The target is a bacterial MoaD/ThiS family protein: MQIEIKLFTQLKQYLPDPALVGSSRLLEIAEPATVKDVFKKLGIPLEMPKVIMINERQGAMDDELAANDRLTIFPSVGGG

The starting binder is an antibody Fv: VH: EVQLVESGGGLVQPGGSLRLSCAASGFTISGLYMSWVRQAPGKGLEWVATIDNFRGKLYYLDSVKGRFTISRDSSKNTLYLQMNSLRAEDTAVYYCAPLYPDDFDYWGQGTLVTVSS VL: DIQMTQSPSSLSASVGDRVTITCKASQNISYSFAWYQQKPGKAPKTLIYLAYLLQTGVPSRFSGSGSGTDFTLTISSLQPEDFATYFCLQTYSPPVTFGQGTKVEIK

This is the structural model for those sequences.
Amino acid sequence: MQIEIKLFTQLKQYLPDPALVGSSRLLEIAEPATVKDVFKKLGIPLEMPKVIMINERQGAMDDELAANDRLTIFPSVGGG
Amino acid sequence: EVQLVESGGGLVQPGGSLRLSCAASGFTISGLYMSWVRQAPGKGLEWVATIDNFRGKLYYLDSVKGRFTISRDSSKNTLYLQMNSLRAEDTAVYYCAPLYPDDFDYWGQGTLVTVSS
Amino acid sequence: DIQMTQSPSSLSASVGDRVTITCKASQNISYSFAWYQQKPGKAPKTLIYLAYLLQTGVPSRFSGSGSGTDFTLTISSLQPEDFATYFCLQTYSPPVTFGQGTKVEIK
């Protein structure tokens, strides 16, 4: 299935082709997949402080993804 | 390097039509949210329309729904706003912008639409 | 529809002052929130996206905080070039809505 992945700040280094302009990429991933599976596929550290959003709603590492979902991940701020 | 340039504004009578264009360079619009935002003289910002091409969805401000059509041409890397049945209340500077988060977020310079008898 | 209410509508401050502008959403919008700056005769410019991330090229004296319904823009030490109108924006759910704006005047 295909999803849109958006990674910001230091997380952009884990995008396919991280030097390209923009924080958004289309990603092919095998079904079924969770947010954690995307982290593993891209090599993003599982324990880093982060905010996860799925289709503009707050999500979590164990949430299952559907085709055409937008997954947005960015570093959390302390108490933010 | 990254640039958005709006064009196609002008003076038109009520009931008339205009087509606005927004040419992008330095990035590709095909995988992005792209939006039109307008600002009447001396007023605040008002969202008009958005194209979410990845999800295949179009969104419109209620007062323009059925009169305005947002579209794009990927081969020209250009966003469009077809405006029909124009009214005096549509008078504004029209900007194109993604509005949704990215590591760049550029607005065009705007194009003025004046709807007057 | 989601209403975005900014406070104050305008303010005057001196160079070097700490300035705080607030925006309240009529419902929980998570982090789908941004701050924009607009100078007279110019297009808006993004300052803050995803509630607290600083856009590229924006000075570090600008910061954003909040999530859900209550959001704050802070300018830690106001500069003469910060004379502008500031708008908040939600992109959580269409229709996309802006706050009414806050005009910041420098003495």

The site is largely strands and loops, with hydrophobic target residues such as F8, V21 and F74 among charged ones such as E4, K12, E56 and R70. Numbering runs sequentially along each chain. All structures and binding effects here are computational predictions, not experimental measurements. Each trial is compared with the parent sequence, the best design so far.

## Trial 1: CDR-L1

What does light-chain S to I at position 30 do? Predicted affinity is about unchanged, so the parent sequence stays. Serine only grazes target M53, E56 and Q58. Isoleucine packs against R57 and Q58, but nonpolar bulk seems to earn little beside these polar residues.

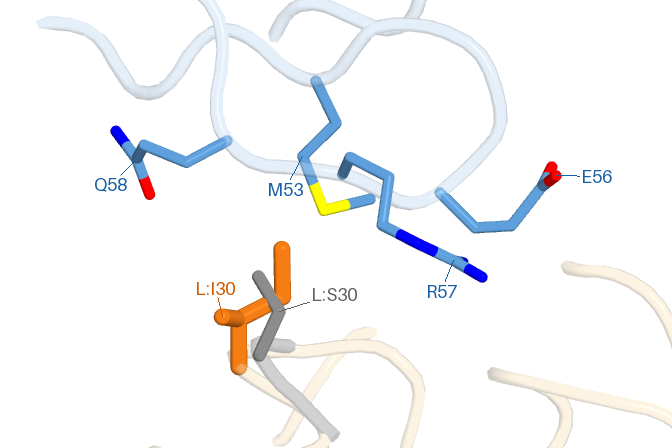
Light-chain S to I at position 30 near target M53, E56, R57 and Q58, with the old side chain gray, the new one orange and the target blue. Dashes in these pictures mark polar contacts in a single prediction; the text follows the consensus of the predictions, so the two can differ.

## Trial 2: CDR-H1, H2 and L2

How do heavy-chain Y to I at position 33 and F to Y at 54 fare with light-chain L to R at 50? They are predicted to be very harmful and are dropped. Y33 hydrogen-bonds to target R70, F54 rests on the patch around E4 and L26, and L50 lies against F8 and F74. The variant has no reliable pose, but losing the hydrogen bond or putting charge against aromatic rings could be costly.

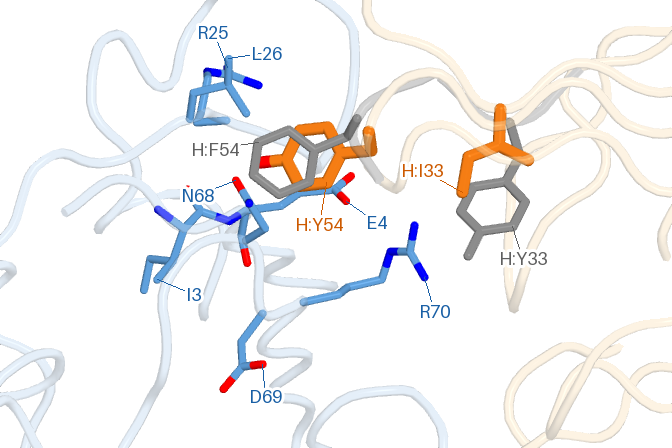
Heavy-chain replacements at 33 and 54, overlaid on the parent pose near target E4, L26 and R70.

## Trial 3: CDR-H1 and H3

What follows from heavy-chain F to I at position 27, D to Y at 102 and D to R at 103? Predicted affinity is far lower, and the set is discarded. F27 only brushes target V21, while the aspartates hydrogen-bond to the backbone of S23 and G22, and D103 pairs with K12. No dependable pose emerges, though arginine would plausibly repel that lysine.

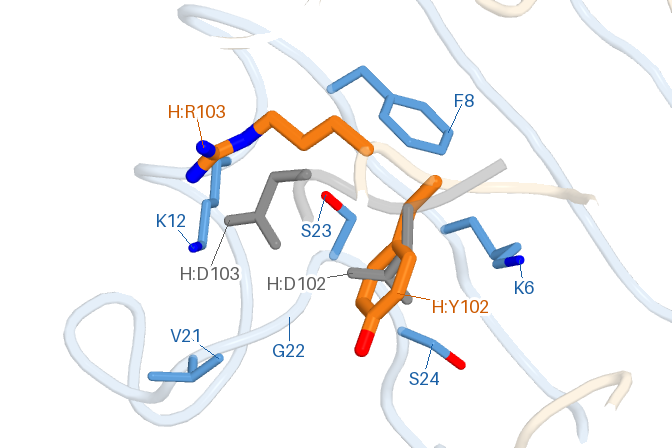
Heavy-chain replacements at 102 and 103, overlaid on the parent pose near target K12, G22 and S23.

## Trial 4: CDR-L1

What about light-chain S to H at position 30? This is computed to be favorable and enters the parent sequence. Where serine made only glancing contact, histidine packs against target R57 and hydrogen-bonds to the Q58 backbone. Isoleucine also packed here without benefit, so the hydrogen bond probably makes the difference.

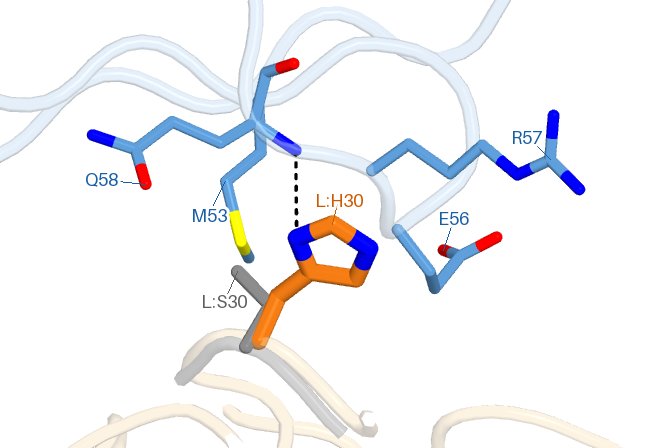
Light-chain S to H at position 30 near target R57 and Q58.

## Trial 5: CDR-L2

Does light-chain A to T at position 51 matter? It is predicted to be harmless but no help, and is not kept. Neither residue touches the target consistently.

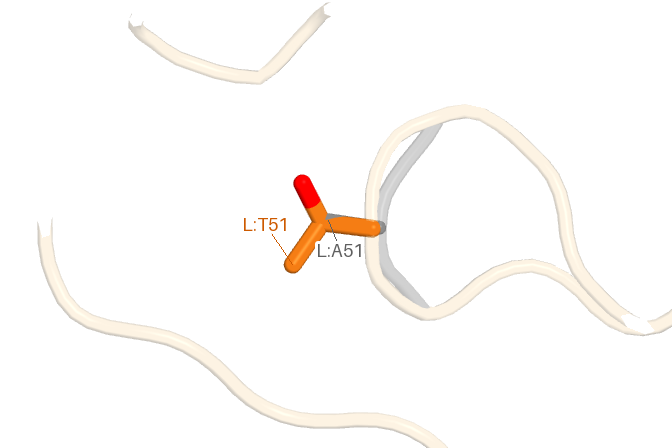
Light-chain A to T at position 51, with no target residue close enough to draw.

## Trial 6: CDR-H3, L1 and L2

What comes of heavy-chain D to T at position 102 with light-chain Y to I at 31 and L to W at 50? The predicted effect is strongly negative, so the parent sequence stands. D102 binds the target S23 backbone, Y31 covers V51, M53 and F74, and L50 meets F8 and F74. With no trustworthy pose the cause is uncertain, but this hydrophobic patch may need a particular shape as well as nonpolar character.

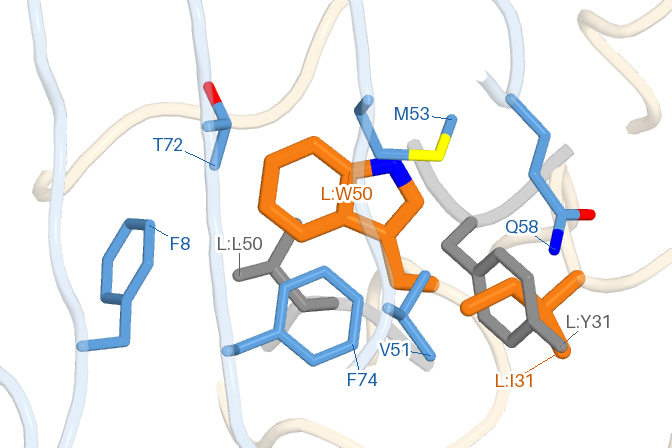
Light-chain replacements at 31 and 50 near target F8, V51, M53 and F74.

## Trial 7: CDR-L2 and L3

What happens with light-chain A to T at position 51, P to S at 95 and V to P at 96? Predicted affinity is higher, and all three are carried forward. None of these positions holds a steady target contact before or after, so contacts do not explain the gain. T51 alone was neutral, which suggests that moving the proline helps, perhaps by reshaping CDR-L3.

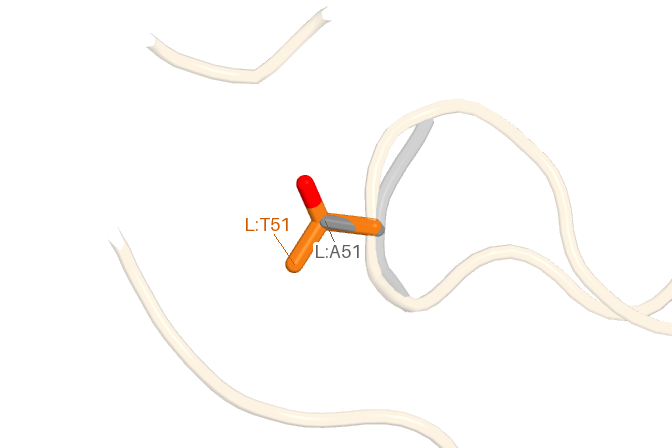
Light-chain A to T at position 51, with no target residue within drawing range.

## Trial 8: CDR-H1 and H2

How does the binder respond to heavy-chain G to L at position 31, Y to H at 33 and K to E at 57? The set is predicted to be advantageous and joins the parent sequence. Leucine reaches target V21, where glycine had no stable contact. Histidine trades tyrosine's packing on R70 for a hydrogen bond to E4, while position 57 stays out of steady contact.

Heavy-chain D52 also regains a salt bridge with target R70, though it now sits near the like-charged E4, and F54 adds packing on S24. No single replacement can be credited.

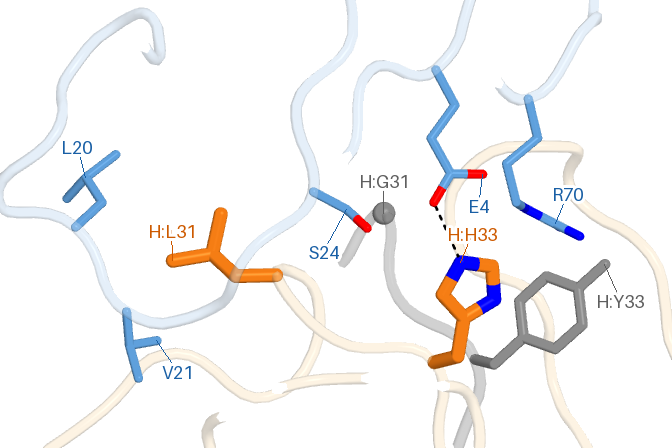
Heavy-chain replacements at 31 and 33 near target E4, V21 and R70, with the old binder overlaid on the new pose.

## Trial 9: CDR-H1 and L1

What do heavy-chain L to V at position 32 and H to M at 33 do alongside light-chain S to Y at 32? They are computed to be highly unfavorable and are dropped. The binder docks differently: V32 loses leucine's faint contact with target G22, and M33 lies on V21 and G22 instead of bonding to E4. Light-chain S32 skimmed M53 and E56, whereas tyrosine packs on L20 and hydrogen-bonds to R25. These contacts apparently cannot make up for the old arrangement.

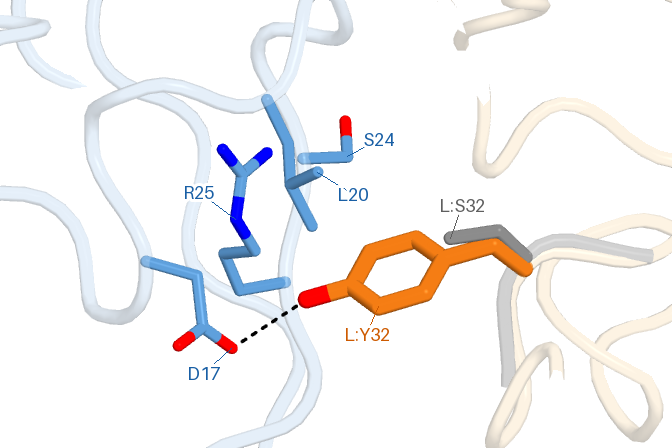
Light-chain S to Y at position 32 near target L20 and R25, with the old binder overlaid on the new pose.

## Trial 10: CDR-H3 and L2

What is the effect of heavy-chain Y to F at position 100 with light-chain Y to R at 52 and L to W at 53? Predicted affinity is much lower, and none is kept. Y100 hardly reaches target R70, but Y52 packs along F74, S76 and V77 and hydrogen-bonds to the P75 backbone, while L53 sits against T9 and F74. The new pose is unreliable; a disturbed fit around F74 is one possible cause.

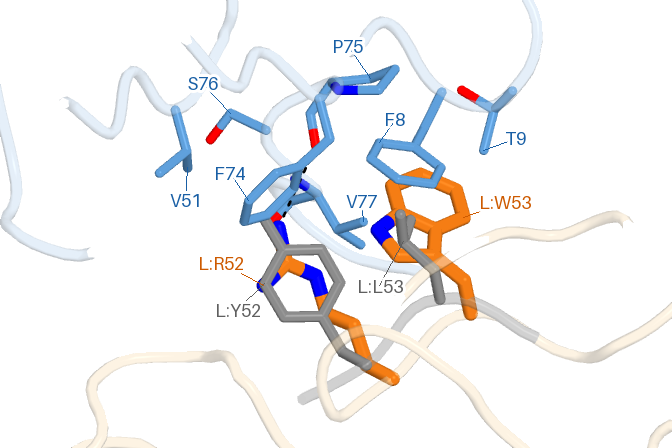
Light-chain replacements at 52 and 53 near target T9, F74, P75 and V77.

## Trial 11: CDR-H2, H3 and L2

How do heavy-chain D to L at position 52 and D to R at 102 combine with light-chain L to R at 50? The combination is predicted to be severely damaging and is discarded. It removes the D52 salt bridge to target R70, the D102 hydrogen bonds to S23, and the leucine against F8 and F74. No convincing pose results, and any of these losses could be responsible.

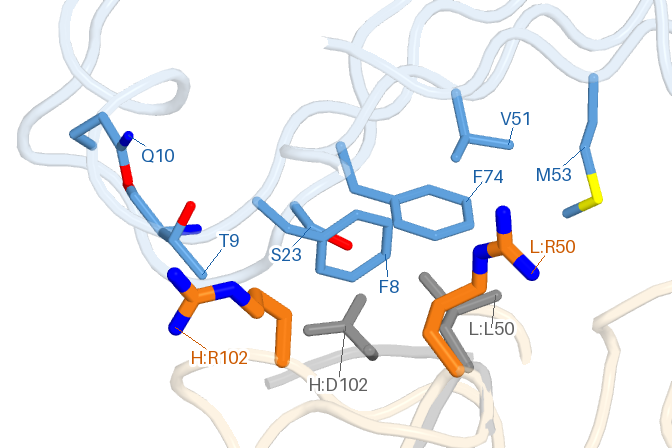
Arginine replacements at light-chain 50 and heavy-chain 102, overlaid on the parent pose near target F8, S23 and F74.

## Trial 12: CDR-H2, H3 and L3

What results from heavy-chain F to R at position 54 and P to V at 101 with light-chain Y to F at 92? The predicted effect is negative, so the parent sequence stays. R54 gains a salt bridge to target E4 and a hydrogen bond to the N68 backbone, but loses packing on S24 and R25 and approaches the positive R70. Neighboring heavy-chain R55 loses its bonds to N55 and N68.

V101 keeps the backbone bond to target K6. F92 still packs on E56 and R57 but lacks the hydroxyl to bond with R57. Together, the losses seem to outweigh the gains.

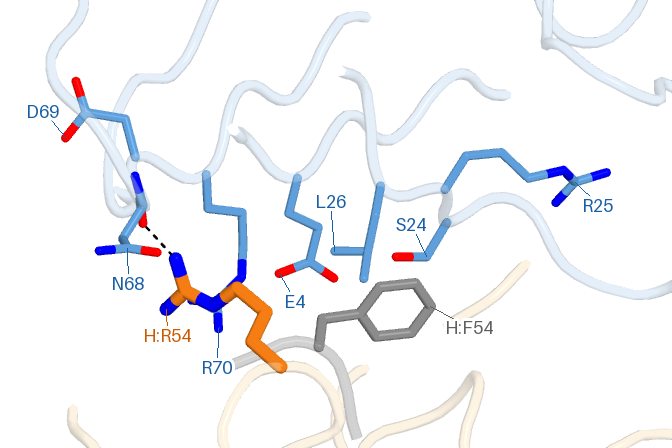
Heavy-chain F to R at position 54 near target E4, L26, N68 and R70.

## Trial 13: CDR-H1, H3 and L2

What about heavy-chain L to G at position 31 and F to R at 104 with light-chain T to V at 51? They are predicted to be very harmful and are dropped. L31 and F104 both packed on target V21. Now G31 bonds through its backbone to R70, and R104 pairs with E4 close to the positive K6 and R70, while position 51 remains out of contact. Heavy-chain F27 also leaves V21 and H33 loses E4, suggesting that the heavy chain has lost its footing.

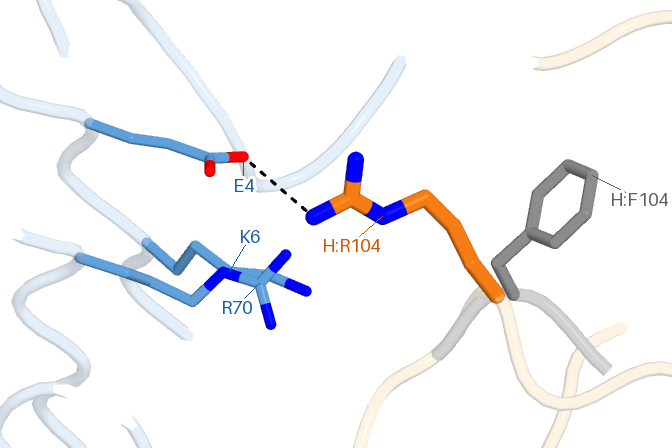
Heavy-chain F to R at position 104 near target E4, K6 and R70, with the old binder overlaid on the new pose.

## Trial 14: CDR-H1, H3 and L3

How do heavy-chain L to H at position 32 and F to G at 104 fare with light-chain Y to R at 92? Predicted affinity is far lower, and the set is not kept. In a different pose, H32 hydrogen-bonds to target E56, where leucine had grazed G22. G104 has no side chain to cover V21, and R92 merely brushes Q58, giving up tyrosine's hold on E56 and R57. Either loss might unseat the binder.

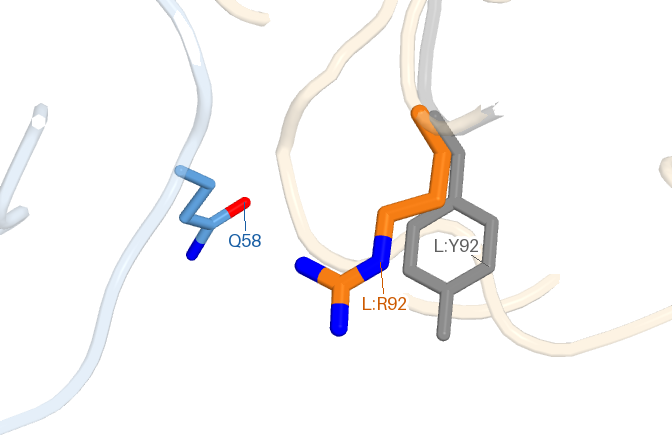
Light-chain Y to R at position 92 near target Q58, with the old binder overlaid on the new pose.

## Trial 15: CDR-H3

What does heavy-chain F to K at position 104 do alone? It is computed to be strongly unfavorable, and the parent sequence stands. Phenylalanine packed on target V21, whereas lysine finds no steady partner. The pose shifts, taking heavy-chain F27 off V21 and moving H33 from E4 to N55 and E56. Along with the arginine and glycine variants, this suggests that F104 is a hydrophobic anchor.

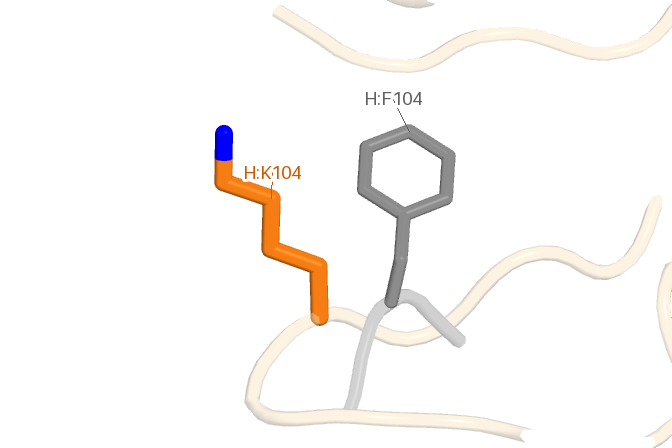
Heavy-chain F to K at position 104, with the old binder overlaid on the new pose and no target residue close enough to draw.

## What this target wants

The best design comes from trial 8 and includes the replacements from trials 4 and 7: VH: EVQLVESGGGLVQPGGSLRLSCAASGFTISLLHMSWVRQAPGKGLEWVATIDNFRGELYYLDSVKGRFTISRDSSKNTLYLQMNSLRAEDTAVYYCAPLYPDDFDYWGQGTLVTVSS VL: DIQMTQSPSSLSASVGDRVTITCKASQNIHYSFAWYQQKPGKAPKTLIYLTYLLQTGVPSRFSGSGSGTDFTLTISSLQPEDFATYFCLQTYSPSPTFGQGTKVEIK

Its interface is confidently modelled, and its predicted affinity is far higher than at the start.

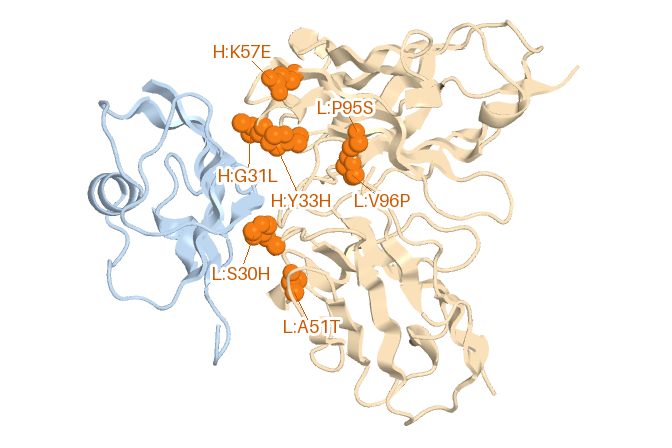
The final complex, with the target pale blue, the binder pale orange and side chains that differ from the start as orange spheres.

The predictions favor nonpolar cover for two target patches. Heavy-chain F104, F27 and L31 gather on V21, while light-chain Y31, Y49, L50, Y52 and L53 spread over the surface around F8 and F74.

Around these, they favor matched polar partners: heavy-chain H33 for target E4, and aspartates at 52, 102 and 103 for R70, S23 and K12. Light-chain H30 and Y92 hydrogen-bond to Q58 and R57, and heavy-chain F54 supplies a ring over E4 and L26. Light-chain S95 and P96 may help indirectly.

The evidence for single positions is clearest at light-chain 30 and heavy-chain 104, since most others changed in groups. The predictions argue against putting positive charge on the hydrophobic patches, replacing the paired aspartates, or adding contacts at the expense of the established pose.